Q: The target is a bacterial YdhG-like domain-containing protein.
Target sequence: MALSALDDKSKVPDVKELKRVLGRSHEHWESLITFLKSEYEPLDQMWNFGGKNWGWSLRLKQKKRTVLYMTPCEGNILVGFVLGEKAVKAAHESALPKSVLTVIDKAKKYAEGRGVRIEVGNKKDCEVVKKLAAIKMNN
Starting nanobody, numbered straight along its chain: EVQLVESGGGLVQPGGSLRLSCVGSGRSISDYIMGWYRQAPGQEPEFLARILTDGSTNYADSVKGRFTISRDLAKSTVYLQMDYLKPEDTAVYYCNASSFIWDEDAWGQGTQVTVSS

A model of the two together, with the target as the first chain:
């Protein structure tokens, strides 16, 4: 089973398929997109396919800089960030929940930084994502 | 999974130049941080250079000013231009591709560079 609920390489995701797999979480997807478009214009949205183990994920970029990734899962959204050490330090100086800070501290290090994934199933999760986006993009 | 093949190694005299190539296949290298490492026998691998997905570059102090990393996305190729080569640059050179979104850390087979008179 792919991580993404959208796992057909031959079909780039569209609104109809997103609504189908996300269900009620589609409102959170749209809320995040609207927010990110407003905050980080010009915002490029690029769907990437990661093979049968990963499926489709959406990369959101301001110019050349990746803001975050959004993966549509069954009824849920998985949001990915890569945080450099300046952003990690800034996250610890912010009002993020302790559980989120623990995820950051234990995150796997890649060449580009720490890879953090946040599940989004409610409005509180959306606010965490918005805060992390600001932390990443200001650092 | 991305597959990486290095080429361009060989024997060169001190002060000479070489250009290494790393061809990626399977996935677009635009999704990856691409890097060059080297390893001499009996030693730990040494980071040399990387090019981030946004095109920005980082270099190890030991090679800064002598080595240049670049890429050609249309050819799915990453390069390492090595100038002013010294005998201590002798090693097997490896290309690396790293991706958070695909949780991937791929390596080539390596190409030998020997700097000797």
């Amino acid at each position: 089973m792919a991580l993404s609920a959208l796992d057909d390489k031959s079909k780039v995701p569209d609104v109809k398929e997103l609504k189908r797999v996300l269900g009620r979480s589609h409102e959170h997807w749209e809320s995040l997109i609207t927010f990110l478009k407003s905050e980080y214009e010009p915002l490029d949205q690029m769907w990437n396919f990661g093979g049968k183990n990963w499926g489709w994920s959406l990369r959101l970029k301001q110019k050349k800089r990746t803001v975050l990734y959004m993966t549509p899962c069954e009824g849920n959204i998985l949001v990915g960030f890569v945080l450099g050490e300046k952003a990690v330090k800034a996250a610890h100086e912010s009002a993020l929940p302790k559980s989120v800070l623990t995820v950051i501290d234990k995150a796997k290090k890649y060449a580009e930084g720490r890879g953090v994934r946040i599940e989004v199933g409610n409005k509180k999760d959306c606010e965490v994502v918005k805060k992390l986006a600001a932390i990443k993009m200001n650092n | 999974e991305v597959q990486l093949v290095e080429s361009g190694g060989g024997l060169v005299q001190p002060g000479g130049s070489l250009r290494l190539s790393c061809v990626g296949s399977g996935r677009s290298i635009s999704d990856y941080i691409m890097g060059w490492y080297r390893q001499a026998p009996g030693q730990e691998p040494e980071f040399l250079a990387r090019i981030l997905t946004d095109g920005s570059t980082n270099y190890a102090d030991s090679v800064k000013g002598r080595f240049t990393i670049s890429r050609d996305l249309a050819k799915s190729t990453v390069y390492l231009q090595m100038d002013y080569l010294k005998p201590e640059d002798t090693a097997v050179y490896y290309c690396n591709a790293s991706s958070f979104i695909w949780d991937e850390d791929a390596w080539g087979q390596g190409t030998q560079v020997t700097v000797s008179s």
The structures here are computed, and so is every verdict on whether a mutation raises, lowers or preserves binding; nothing is measured. First round: Ser99Leu + Ile101Leu, both in CDR3. Predict the consequence for target engagement.

A: Probably weaker engagement, so the incumbent stays. Before the change, the binder's Ser99 only grazes the target's Tyr110, while Ile101 packs against Tyr69 and its backbone hydrogen-bonds to Arg117. With both leucines, the model finds no dependable placement for either residue. Swapping serine for leucine adds greasy bulk at a lightly used spot, which may be the problem, but the pair can't say which mutation is at fault.

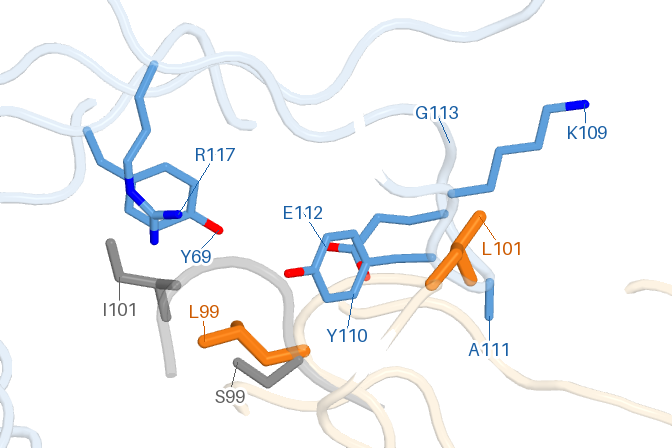
Ser99Leu + Ile101Leu laid onto the earlier design's pose, with the old side chains gray, the new ones orange and target residues including Tyr69, Tyr110 and Arg117 blue. Here and below, any dashes link polar atoms that lie close in one sampled model; the text goes by what most predictions agree on, which may be fewer bonds.

Q: Next, Trp102Thr + Asp103Glu, further along CDR3. Does this pair damage binding to the target?

A: It does; binding is predicted to suffer, and the incumbent stays. Trp102 lies across the target's Asn48, Phe49, Gly50 and Trp54, and its backbone hydrogen-bonds to Trp54. Asp103 packs on Trp54 too, pairs its charge with Lys108 and hydrogen-bonds to Tyr110. None of this is reliably kept in the variant. Glutamate preserves the negative charge, whereas threonine gives up a large aromatic surface, so the tryptophan looks like the heavier loss. That is an inference, since the two changes came together.

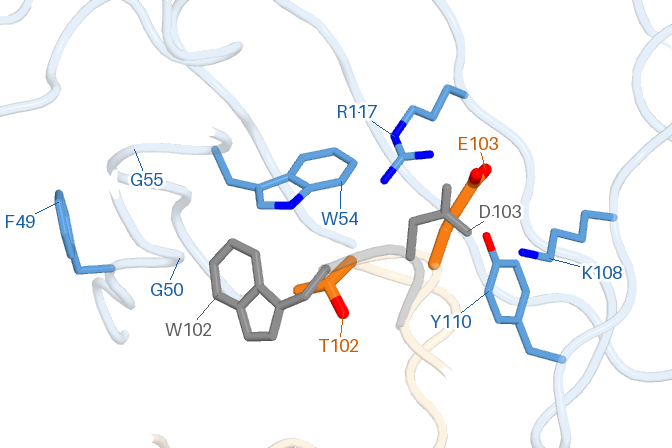
Trp102Thr + Asp103Glu laid onto the earlier design's pose, with target residues including Phe49, Trp54, Lys108 and Tyr110.

Q: Is the Ser98Tyr + Ser99Trp variant predicted to be a weaker binder of the target than the incumbent, or a stronger one?

A: Weaker, most likely, and the incumbent is unchanged. The two CDR3 serines touch the target only lightly: Ser98 at Tyr110 and Ala111, Ser99 at Tyr110. Replacing them with two large aromatics leaves neither position with a trustworthy pose. Perhaps there is too little room for both, though the pair doesn't show whether one alone would fit.

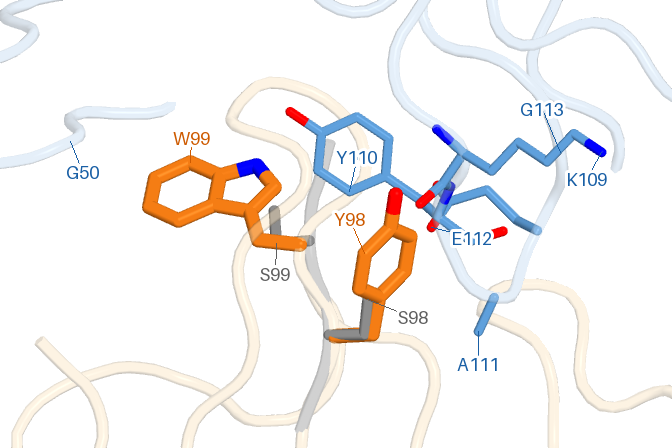
Ser98Tyr + Ser99Trp laid onto the earlier design's pose, with target residues including Tyr110, Ala111 and Glu112.

Q: Now a single mutation, Ser98Gly. True or false: it is predicted to make the nanobody a weaker binder of the target?

A: True, by prediction it becomes weaker, and the incumbent stays. Ser98 offers only a slight contact with Tyr110 and Ala111, so little is lost directly, yet the variant's placement here is no longer reliable. Glycine has no side chain and makes a loop more flexible, which may be what costs it. The contacts alone don't settle the matter.

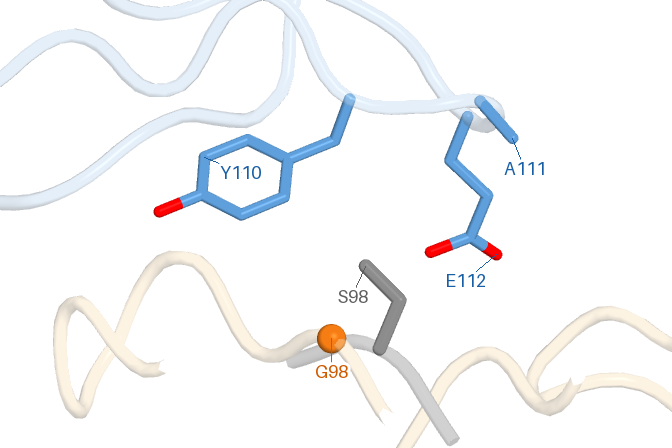
Ser98Gly in CDR3, near target residues Tyr110, Ala111 and Glu112.

Q: Ile33Ser + Ile101Leu, one mutation in CDR1 and one in CDR3. Predict the consequence for target engagement.

A: Probably much stronger engagement. Both mutations are carried forward, and the incumbent now has Ser33 and Leu101. Ile33 packs on the target's Ala111 and Glu112; Ser33 instead hydrogen-bonds to Glu112. Leu101 keeps what Ile101 had, the packing on Tyr69 and the backbone hydrogen bond to Arg117. Phe100, itself unmutated, also gains packing on Val116. A polar side chain plausibly suits the charged Glu112 better than a greasy one, but no round separates the two mutations.

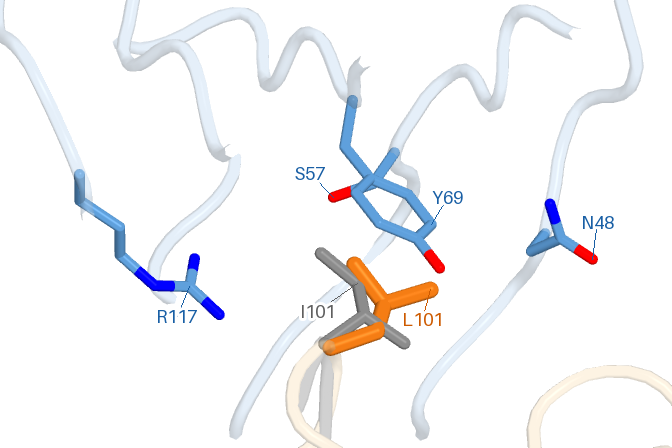
Ile101Leu, with target residues Asn48, Ser57, Tyr69 and Arg117.

Q: From that new incumbent, Thr53Tyr in CDR2. Does it damage binding to the target?

A: It does; the predicted binding is weaker, and Thr53 stays. Threonine packs on Glu112 and hydrogen-bonds to it through both backbone and side chain. Tyrosine still packs there and reaches Thr66, but both hydrogen bonds go. New ones appear elsewhere, from Asp31 to Asn48, from Ser98 to the backbone of Ala111, and from Phe100's backbone to Glu112. They evidently don't compensate in the prediction. Tyrosine's size may keep it from sitting as threonine does.

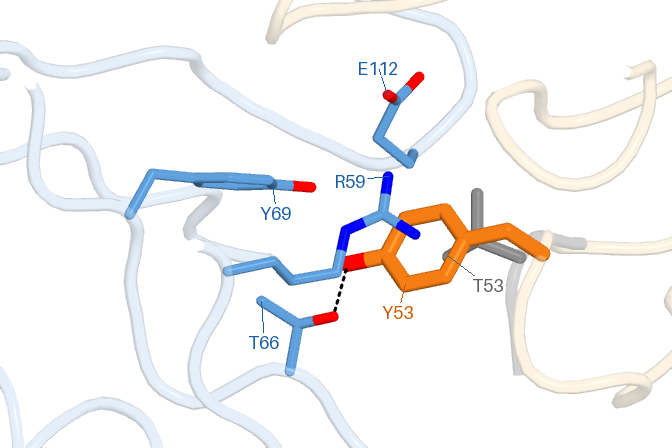
Thr53Tyr in CDR2, with target residues Arg59, Thr66, Tyr69 and Glu112.

Q: Asp31Thr in CDR1 with Phe100Tyr in CDR3. Is this variant predicted to be a weaker binder than the incumbent, or a stronger one?

A: Much weaker, most likely, so neither is kept. Asp31 forms a salt bridge with the target's Arg59, which uncharged Thr31 merely brushes. Tyr100 holds most of phenylalanine's packing, across Tyr69, Gly80, Val82, Tyr110, Gly115 and Arg117, but loses Val116. It still hydrogen-bonds to Arg117, while Leu101's backbone bond to that residue disappears. The lost charge pairing is a likely contributor; how much the added hydroxyl at position 100 matters can't be told from the pair.

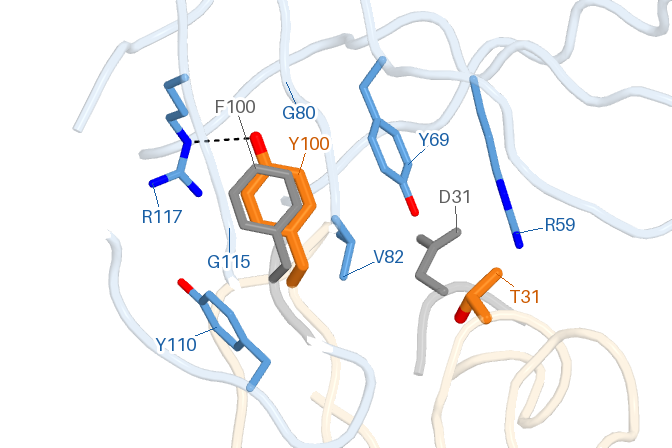
Asp31Thr + Phe100Tyr, with target residues including Arg59, Tyr69, Val82 and Arg117.

Q: Asp31Gly alone, then. True or false: it is predicted to make the nanobody a weaker binder?

A: True; weaker binding is predicted, and Asp31 stays. The salt bridge with Arg59 is gone, leaving a faint touch, and Phe100 loses its packing on Val116. Glycine has no charge to offer Arg59, which is the simplest explanation.

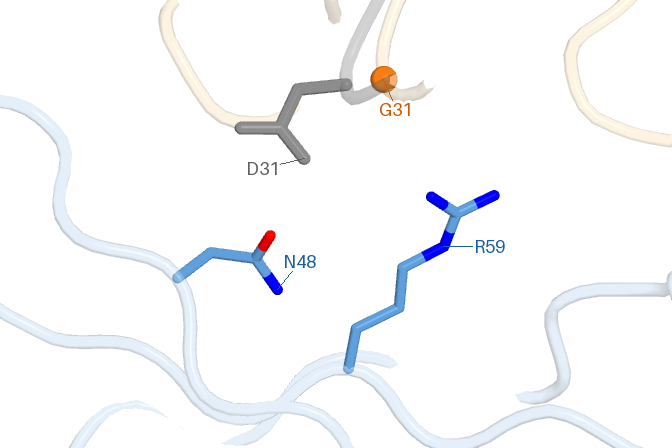
Asp31Gly in CDR1, with target residues Asn48 and Arg59.

Q: Asp54Tyr, in CDR2. Predict the consequence for target engagement.

A: Probably much weaker engagement, and the incumbent holds. Asp54 packs against the target's Lys64. Once it is tyrosine, the model has no firm position for the residue. Aspartate's negative charge suits a lysine neighbour, and tyrosine gives that up while adding bulk. Either could matter.

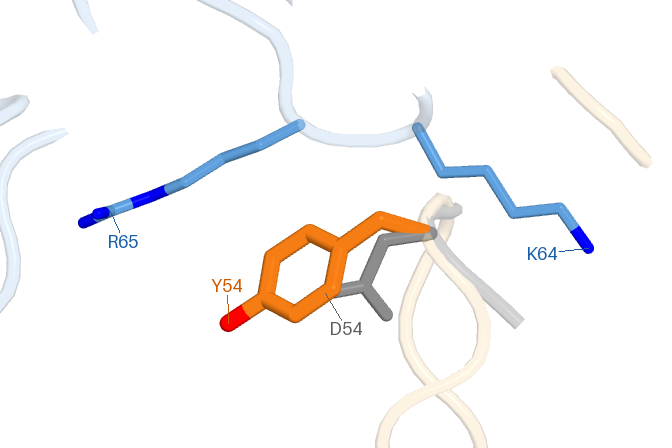
Asp54Tyr in CDR2, with target residues Lys64 and Arg65.

Q: Ser30Lys + Phe100Leu, in CDR1 and CDR3. Does the pair damage binding?

A: It does, and severely, according to the prediction; both mutations are dropped. Ser30 contributes a backbone hydrogen bond to Arg59. Phe100 packs over Tyr69, Gly80, Val82, Tyr110, Gly115, Val116 and Arg117, with a backbone hydrogen bond to Arg117. Neither replacement is placed with confidence. Leucine is greasy but lacks the aromatic ring, a plausible loss at such a broad contact, while Lys30 brings a positive charge near Arg59. The blame can't be divided.

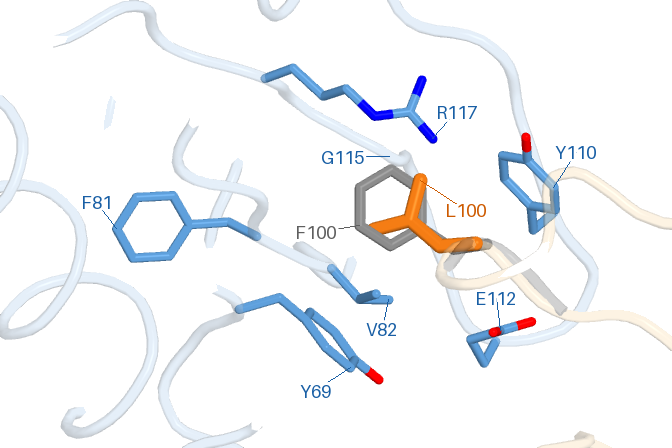
Phe100Leu in CDR3, with target residues including Tyr69, Val82, Tyr110 and Arg117.

Q: Ser30Glu on its own. Is it predicted to be a weaker binder than the incumbent, or a stronger one?

A: Probably neither; the two are predicted to be roughly equal, and the incumbent keeps Ser30. The backbone hydrogen bond to Arg59 is lost, and so is Phe100's packing on Val116. Glu30 makes only light contact with Met46, Arg59 and Lys61. Its negative charge near two basic residues may offset those losses.

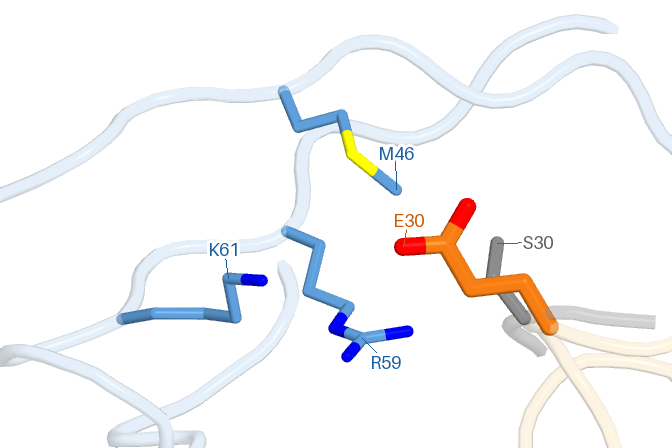
Ser30Glu in CDR1, with target residues Met46, Arg59 and Lys61.

Q: Back in CDR3, Ser99Arg. True or false: it is predicted to make the nanobody a weaker binder?

A: True; it is predicted to become much weaker, and Ser99 stays. Serine does little more than graze Tyr110, so the harm isn't a lost contact. Arginine is far larger, and the model can't place it dependably. Bulk is a reasonable suspect, as it is for the leucine and tryptophan tried here in pairs.

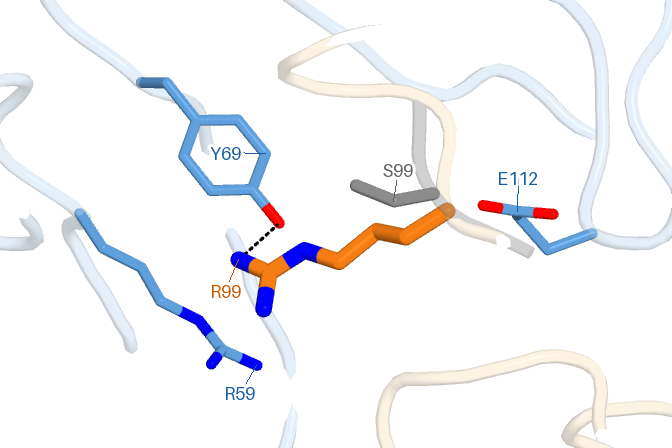
Ser99Arg in CDR3, with target residues Arg59, Tyr69 and Glu112.

Q: Ser98Asp, one position earlier. Predict the consequence for target engagement.

A: Probably stronger engagement. Asp98 joins Ser33 and Leu101 in the incumbent. Where Ser98 touches Tyr110 and Ala111 only slightly, Asp98 packs on both, and its side chain hydrogen-bonds to the backbone of Ala111. A compact, polar acid seems able to use this spot more fully than serine does.

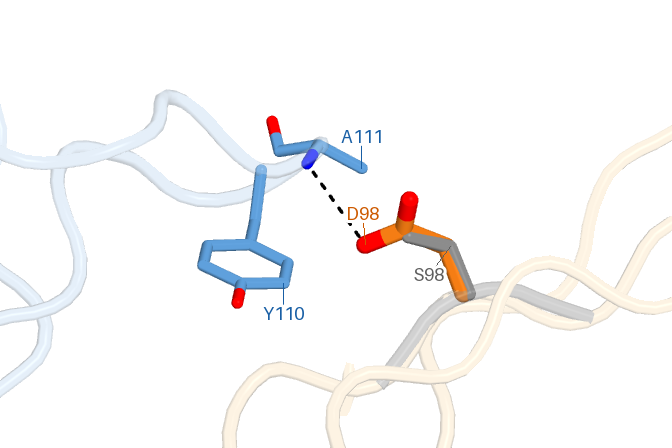
Ser98Asp in CDR3, with target residues Tyr110 and Ala111.

Q: With Asp98 in place, Ser99Trp alone. Does it damage binding to the target?

A: It does; binding is predicted to weaken, and Ser99 remains. Trp99 gains a hydrogen bond to Tyr69, Leu101 gains packing on Ser57, and Asp103 packs on Tyr110. Against that, Arg27 loses both its packing on Gly50 and its hydrogen bond to that residue's backbone, and Phe100 loses its backbone bond to Arg117. Tryptophan's bulk may be shifting the rest of the interface.

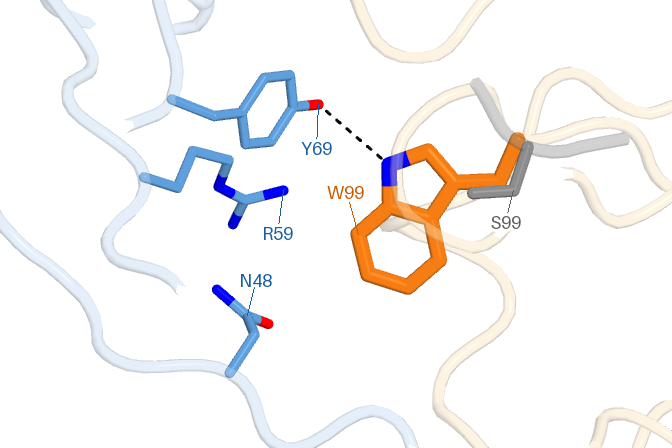
Ser99Trp in CDR3, with target residues Asn48, Arg59 and Tyr69.

Q: Arg50Tyr, in CDR2. Is it predicted to be a weaker binder than the incumbent, or a stronger one?

A: Weaker, most likely, so Arg50 stays. Arginine packs on the target's Ala111, and tyrosine holds no lasting contact with the target. The lost packing fits the result, but one small contact doesn't fully explain it.

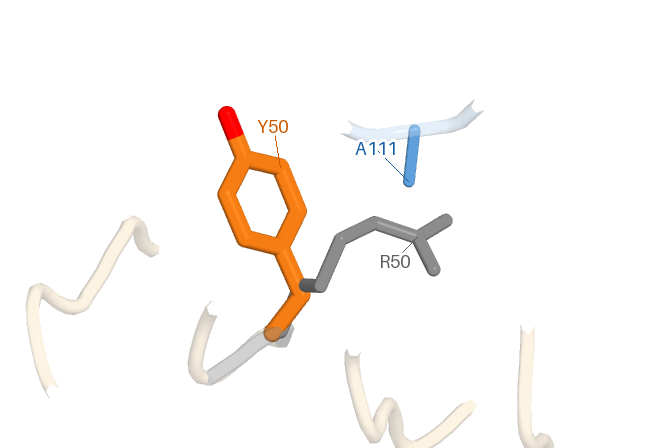
Arg50Tyr in CDR2, with target residue Ala111.

Q: Asp31Tyr, in CDR1. True or false: it is predicted to make the nanobody a weaker binder?

A: True, the prediction is weaker binding, and the incumbent keeps Asp31. That aspartate now hydrogen-bonds to Asn48 as well as pairing with Arg59. Tyr31 keeps the bond to Asn48 and packs on both residues, but the salt bridge is gone. As with threonine and glycine, the missing negative charge is the likeliest reason.

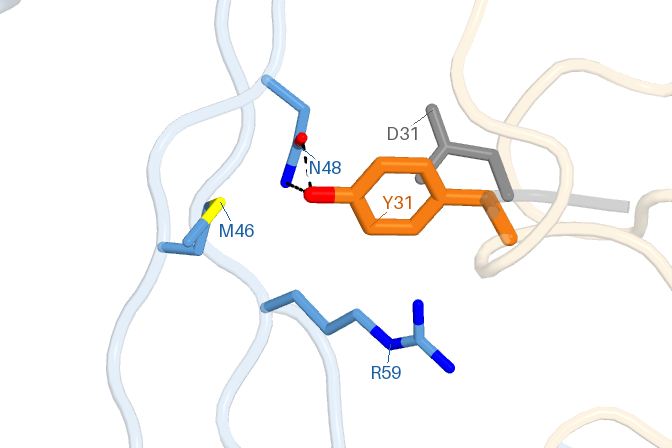
Asp31Tyr in CDR1, with target residues Met46, Asn48 and Arg59.

Q: Which design is the overall best, then?

A: The one carrying Ile33Ser, Ile101Leu and Ser98Asp. It is predicted to bind far better than the start, though its modelled interface is only moderately certain.
Final nanobody: EVQLVESGGGLVQPGGSLRLSCVGSGRSISDYSMGWYRQAPGQEPEFLARILTDGSTNYADSVKGRFTISRDLAKSTVYLQMDYLKPEDTAVYYCNADSFLWDEDAWGQGTQVTVSS

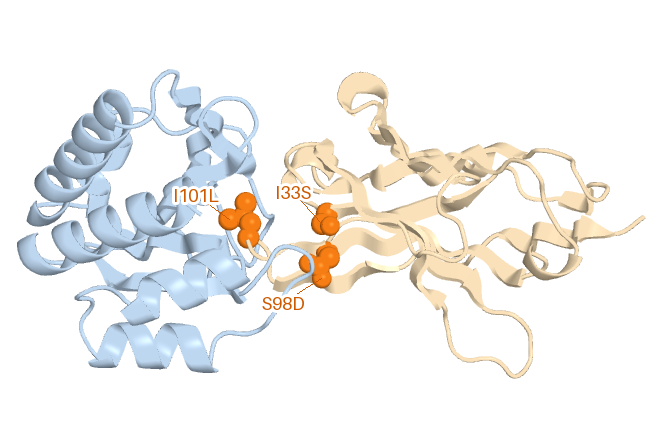
The whole final complex, with the target pale blue, the nanobody pale orange and the side chains that differ from the start shown as orange spheres.

Q: So what does this target want from a binder?

A: The predictions favor large aromatics at the centre of CDR3. Phe100 covers the patch from Tyr69 to Arg117, and Trp102 covers Asn48 to Trp54. Their replacements all fared worse, but only in pairs, so that support is indirect. Leucine at 101 serves well alongside Ser33, a small polar residue facing Glu112, though the two were never separated.

Around that core, the predictions favor acids facing the target's basic residues. Asp31 beside Arg59 has the best support, since threonine (in a pair), glycine and tyrosine all did worse. Asp54 beside Lys64 should also stay. Asp103 beside Lys108 looks sensible, but was tested only together with Trp102. Position 98 wants a compact acid that can reach Ala111's backbone; glycine did worse, as did tyrosine in a pair.

Thr53 should stay small and hydrogen-bonded to Glu112, and Arg50 is preferred to tyrosine. Position 30 tolerates glutamate without gaining from it. What to avoid most clearly is bulk at position 99: arginine and tryptophan each weakened predicted binding alone, and leucine and tryptophan did no better in pairs. A new contact is no guarantee of a better design if it costs the established ones.